The site on the cell division protein ZapA from Cohaesibacter poses a problem of mixed chemistry. Its helices present methionines and other hydrophobic side chains beside polar and acidic ones. A binder has to cover the oily surface without burying charges or hydrogen-bonding groups that are left with no partner.

Target sequence: MVQVSVSINGRAYRMACEDGQEEHLLALSRRFDAMIEQLKESFGEIGDQRLTVMAGIMAMDLLAEADGKVKALNEEISALRDARSAVMEKSEGDQEALAERIDKASEQLEKLSKVLLES

The binder is a nanobody, with this starting sequence: QVQLVESGGGSVQAGGSLRLSCVASGDTFSIRIVGWFRQAPGKEREGVAALYTRIGFTYYADSVKGRFTVSLDNAKNTVYLQMNSLKPEDTALYYCAASNNPLTNVTDPKEYDYWGQGTQVTVSA

A model of the two together, with the target as the first chain:
Amino acid sequence: MVQVSVSINGRAYRMACEDGQEEHLLALSRRFDAMIEQLKESFGEIGDQRLTVMAGIMAMDLLAEADGKVKALNEEISALRDARSAVMEKSEGDQEALAERIDKASEQLEKLSKVLLES
Amino acid sequence: QVQLVESGGGSVQAGGSLRLSCVASGDTFSIRIVGWFRQAPGKEREGVAALYTRIGFTYYADSVKGRFTVSLDNAKNTVYLQMNSLKPEDTALYYCAASNNPLTNVTDPKEYDYWGQGTQVTVSA
Repeated sequence: MVQVSVSINGRAYRMACEDGQEEHLLALSRRFDAMIEQLKESFGEIGDQRLTVMAGIMAMDLLAEADGKVKALNEEISALRDARSAVMEKSEGDQEALAERIDKASEQLEKLSKVLLES
Repeated sequence: QVQLVESGGGSVQAGGSLRLSCVASGDTFSIRIVGWFRQAPGKEREGVAALYTRIGFTYYADSVKGRFTVSLDNAKNTVYLQMNSLKPEDTALYYCAASNNPLTNVTDPKEYDYWGQGTQVTVSA
């Protein structure tokens, strides 16, 4: 465990994190701080606690949107996989049908050859 | 991609009310913020109100707080600006604008991606 100092809305917070996770925690902290800064630019000085709560709600909405996109993409992947399978099955069926036609033509040629060779 | 059309402007006496409408069409589900701006002759365009379309945060300029209300009708893809207790100082060309980025500074017109043509509001003494 290591201690990392993050800066949120001009205040330092010491946070424990696992070794190797420092850069990730700092990146998340900078992203959250940027959200607060944008809200402050829009709303002005409405209070540090209120700005932080608003940024948290906004972050949770972004997460909800991302979750929705992942679900939609998974549904699209499933649909494309089904469509590909249907195309592959038809292609295999067309190949089988062609092979049967070739086999039947070959059988007819064999029958004709037999008739011509038998006197 | 997104088209915005304002309506509801007109002339009214001081103390009166008007409701502006901003109808969005096209790729409307991508819109995260709708802002109302106004521009009086010889002045810079200023932010009046804004609405975060998913989370419902609202912004109002100090000059209109308590008098103007922004709202959304998702079924009609329409954002309204209800303007009450109008003053001659509210006279301006009013625009609606939309941004796909929820981190937009709602008061900065340069950060909005789509704009309507504007509707005139005139308030006589």

All structures and outcomes here are computed, and none has been tested in the laboratory. Residues are numbered sequentially along each chain, not by an antibody scheme.

At the start, the nanobody's CDR2 loop lays Y52, F57 and Y59 over a target patch formed by S42, F43, M54, I57 and M58. Binder R32 and R54 pair with target E65 and D61 respectively, while CDR3 reaches target M35, S42 and L62. Each mutant is built on and compared with the reference, the most favored design up to that point. Replacements always refer to the binder.

## L103V in CDR3

L103V is predicted to leave binding about the same. Leucine rests against target M35, and the shorter, branched valine keeps that contact while also meeting Q38. Binder N105 gains a backbone hydrogen bond to Q38 too. Extra contacts need not add up to an advantage, and the reference keeps leucine.

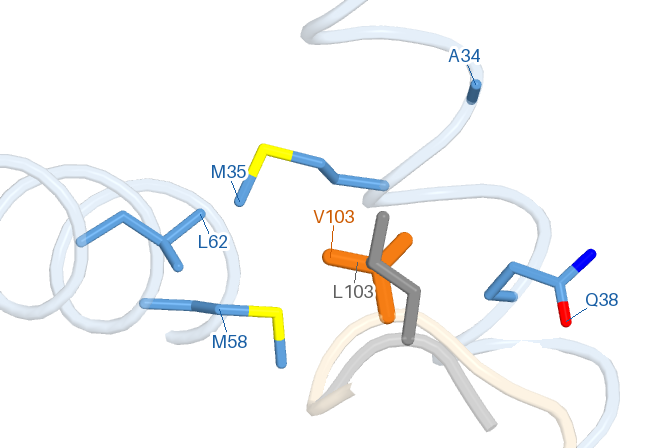
L103V near target M35, Q38 and M58, with the old side chain gray, the new one orange and the target's residues blue. Only one of the repeated predictions is pictured each time, with dashes for its possible hydrogen bonds; the description keeps to bonds found in a majority of the models.

## Y52G in CDR2

Y52G is expected to give a much weaker binder. The tyrosine lies against target F43 and M58, whereas the glycine mutant cannot be placed reliably on the target. Removing the side chain probably leaves hydrophobic surface uncovered and may loosen the loop. Y52 stays.

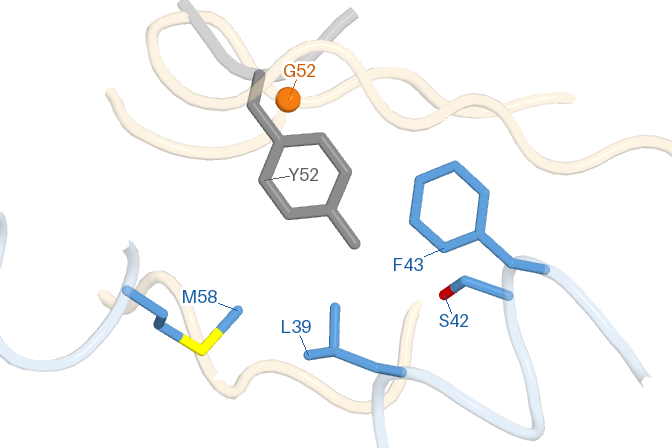
Y52G beside target L39, S42, F43 and M58.

## V106Y in CDR3

The calculation strongly disfavors V106Y. Valine sits against target S42 and makes a backbone hydrogen bond to it; with tyrosine, no dependable complex emerges. A plausible reading is that the ring is too bulky for such a close approach. Valine is retained.

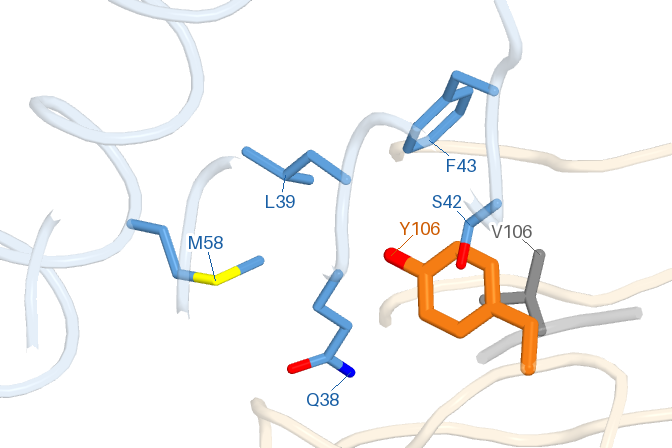
V106Y with target Q38, L39, S42 and F43.

## Y52F in CDR2

Y52F is predicted to be harmless, though it brings no gain. Phenylalanine touches target F43 and M58 just as tyrosine does. Taken with the glycine result, this suggests that the ring does the work and the hydroxyl is dispensable. The reference is unchanged.

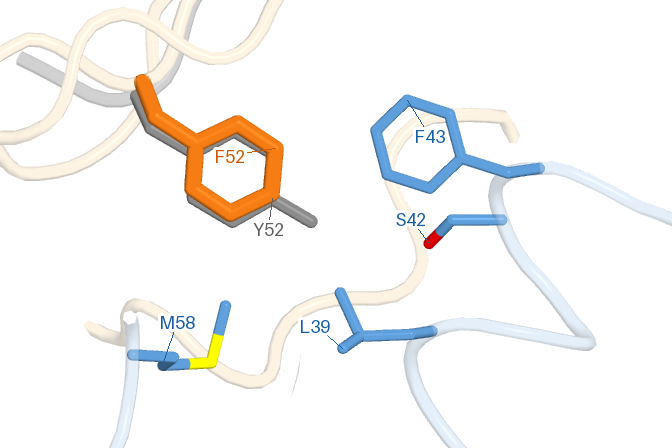
Y52F next to target F43 and M58.

## T104I in CDR3

For T104I, the predicted effect is positive. Threonine only grazes target Q38 and S42, while the isoleucine mutant forms backbone hydrogen bonds to both, and neighboring binder L103 now reaches target M58. Isoleucine's side chain cannot form hydrogen bonds, so the benefit is probably indirect, through a better seating of the loop. This mutant becomes the reference.

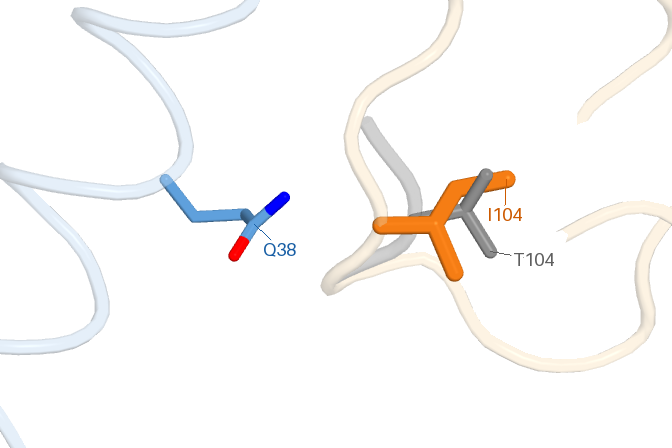
T104I alongside target Q38.

## Y59L in CDR2

Y59L makes little difference to predicted binding. In the reference, tyrosine contacts target F43. Leucine touches both F43 and S42, but binder F57 loses its contact with target M58. An aliphatic side chain apparently serves about as well as a ring here, and Y59 is kept.

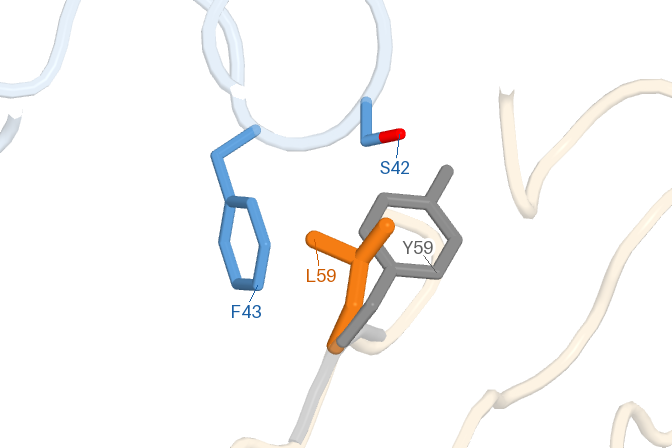
Y59L by target S42 and F43.

## P102Q in CDR3

The calculation neither favors nor disfavors P102Q. Proline makes only glancing contact with target M58 and L62. Glutamine extends toward D61 as well, but its contacts are equally faint, so added length and a neutral amide seem to offer little. Proline remains in the reference.

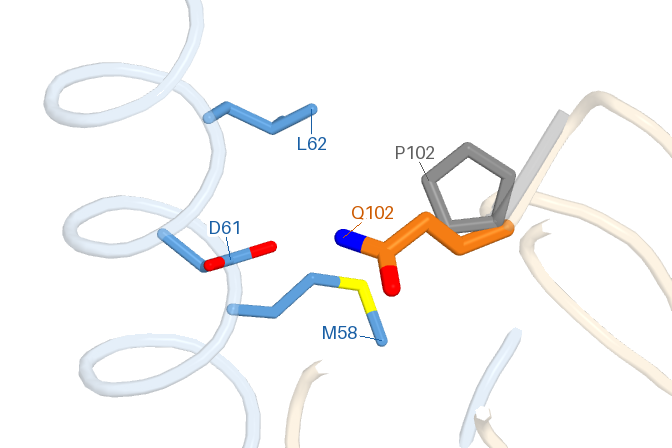
P102Q facing target M58, D61 and L62.

## F57L in CDR2

F57L is predicted to weaken binding severely. Phenylalanine spans target M54, I57 and M58, and the leucine mutant has no well-defined bound arrangement. Leucine is hydrophobic too, so the likely shortfall is in size and shape: a broad, flat ring can cover side chains that a smaller, branched group cannot. The replacement is dropped.

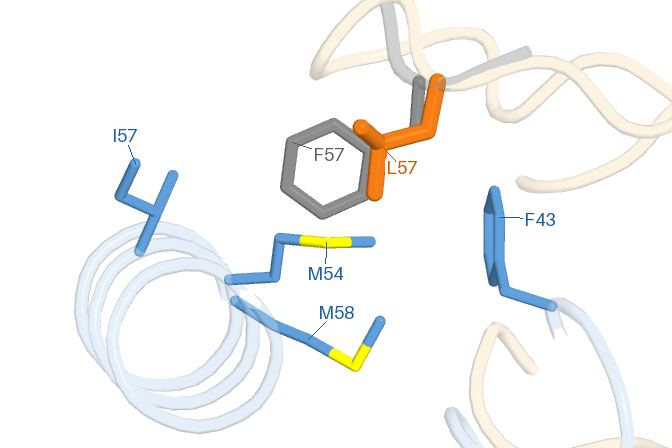
F57L at target F43, M54, I57 and M58.

## N105S in CDR3

With N105S, the nanobody is expected to be a weaker binder. Asparagine leans against target E41. Serine gives up that contact and makes a backbone hydrogen bond to Q38, while binder V106 gains contact with target S42. The lost reach to E41 may outweigh these gains, although the contacts alone do not settle it. N105 stays.

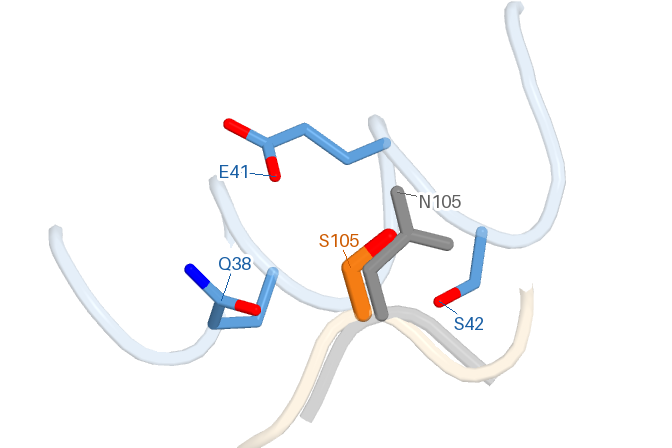
N105S among target Q38, E41 and S42.

## R32D, F57D and I104Y

Together, R32D, F57D and I104Y are predicted to be very harmful. The reference has a salt bridge from R32 in CDR1 to target E65, hydrophobic contacts from F57, and backbone hydrogen bonds from I104. The mutant yields no trustworthy complex.

Aspartate at 32 would face a like charge, aspartate at 57 would put a charge on oily surface, and tyrosine at 104 might disturb the loop. The blame cannot be divided among them, and none is carried forward.

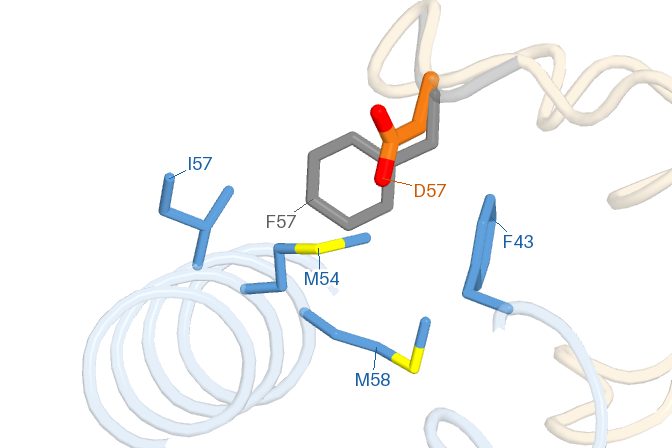
F57D near target F43, M54, I57 and M58, with the mutant laid onto the earlier design's pose.

## Y52S, F57Y and I104P

The combination of Y52S, F57Y and I104P has a strongly negative predicted effect. In the reference, Y52 and F57 cover the patch around target M58, and I104 bonds through its backbone to Q38 and S42. The mutant's position on the target is uncertain.

Serine removes a ring, tyrosine brings a hydroxyl to hydrophobic surface, and proline removes a backbone NH while restricting the loop. Any of these could contribute, so we cannot tell how F57Y would fare alone. All three are discarded.

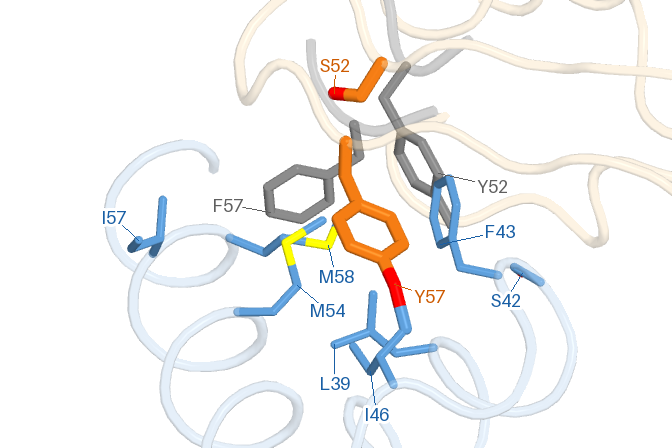
F57Y and Y52S with target F43, M54, I57 and M58.

## F57T in CDR2

F57T is expected to make a far weaker binder. With threonine in place of the ring that covers target M54, I57 and M58, the calculation finds no convincing complex. Threonine is small and partly polar, and the result agrees with the inference from leucine that this position needs a large hydrophobic face. The reference keeps phenylalanine.

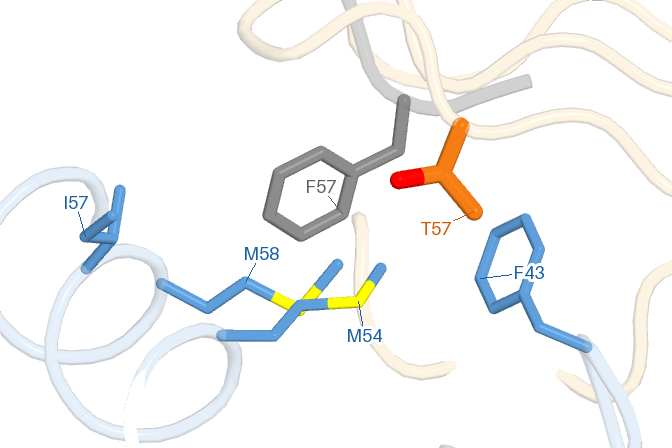
F57T opposite target M54, I57 and M58.

## P102R in CDR3

P102R is predicted to strengthen binding. Where proline merely brushes target M58 and L62, arginine lies against both and forms salt bridges with D61 and E65. Its hydrocarbon stem suits the hydrophobic residues, and its positive tip suits the acids beside them. Since glutamine brings no gain here, charge and greater reach are the likely advantages. This mutant is the new reference.

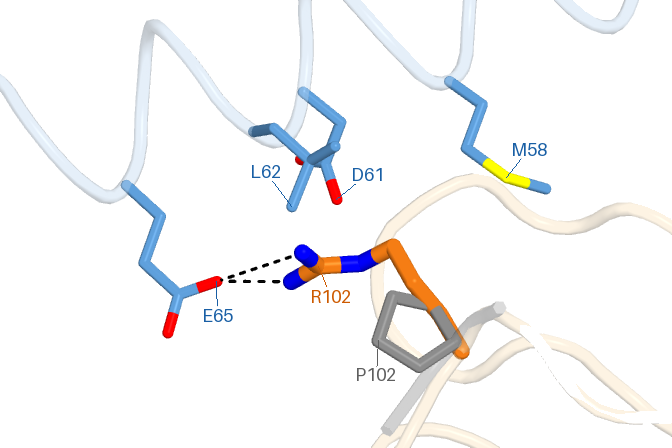
P102R with target M58, D61, L62 and E65.

## R54Y in CDR2

R54Y is heavily disfavored by the calculation. Arginine both touches target D61 and forms a salt bridge with it. Tyrosine preserves the touch but loses the charge pairing, and a new contact between binder L103 and target Q38 does not compensate. Positive charge seems to matter here even with R102 also paired to D61. R54 is retained.

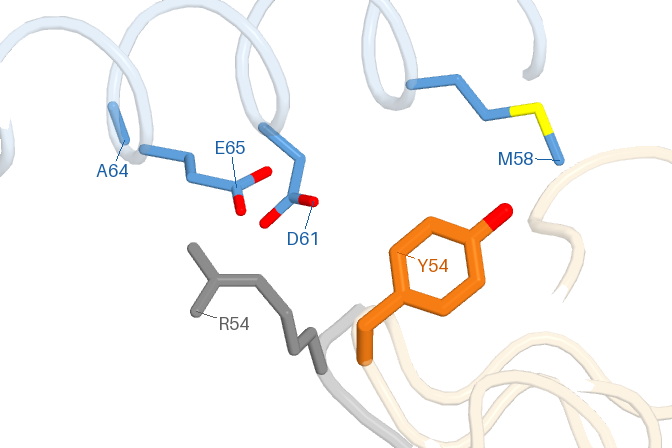
R54Y near target D61, A64 and E65.

## I55L, F57W and L103V

As a set, I55L, F57W and L103V are predicted to be helpful. In the current reference, F57 touches target M54 and I57, and tryptophan extends this to M58. Leucine at 55 keeps isoleucine's contact with D61 but gives up M58. Valine at 103 holds on to M35 and M58 and adds Q38, while binder R54 gains contact with target E65.

The larger ring fits the pattern at position 57, but neither F57W nor I55L is tested alone, and L103V is neutral in the starting background. The gain therefore belongs to the set, and all three are carried forward.

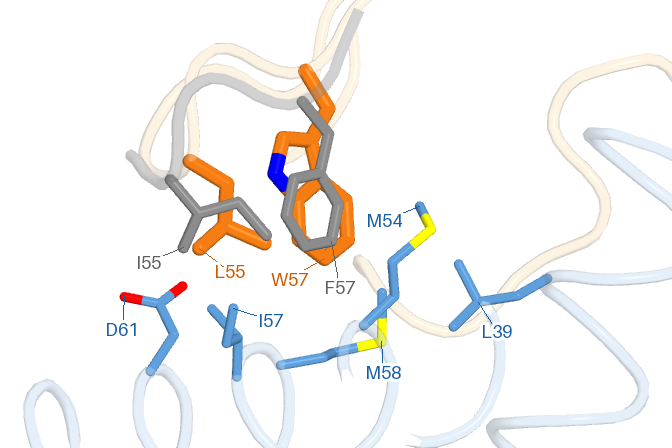
F57W and I55L beside target M54, I57, M58 and D61.

## The resulting design

This last mutant is the most favored overall. It carries I55L, F57W, P102R, L103V and T104I, has a confidently modelled interface, and is expected to be a much stronger binder than the starting nanobody.

Final sequence: QVQLVESGGGSVQAGGSLRLSCVASGDTFSIRIVGWFRQAPGKEREGVAALYTRLGWTYYADSVKGRFTVSLDNAKNTVYLQMNSLKPEDTALYYCAASNNRVINVTDPKEYDYWGQGTQVTVSA

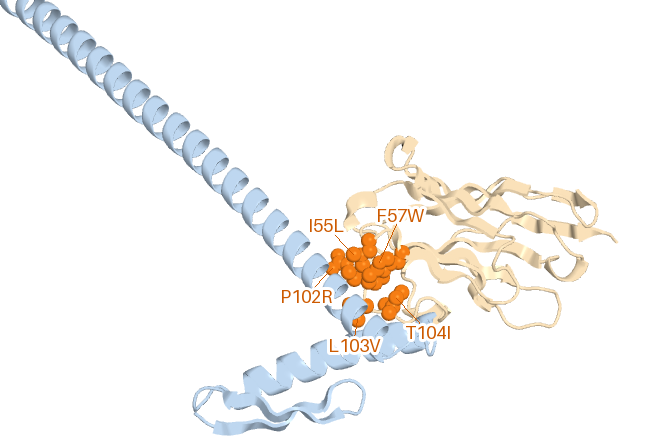
The whole final complex, with the target pale blue, the binder pale orange and the side chains that differ from the start as orange spheres.

## What this target wants

The predictions favor aromatic cover for the hydrophobic patch. Binder position 52 takes tyrosine or phenylalanine against target F43 and M58. Position 57 takes phenylalanine, or tryptophan as part of the final set, against M54, I57 and M58. Positions 59 and 103 are more forgiving, accepting either of the side chains tried at each.

For target D61 and E65, the calculation favors arginine at binder positions 54 and 102. Binder R32 also pairs with E65, though it lies near the like charge of target K69 and is never tested alone. Along target Q38, E41 and S42, the preferred CDR3 has isoleucine at 104, asparagine at 105 and a compact valine at 106, all making backbone hydrogen bonds.

The changes predicted to cost binding, and so to be avoided, are stripping the ring from 52 or 57, giving up the charge at 54, shortening 105 to serine, and putting a bulky ring at 106.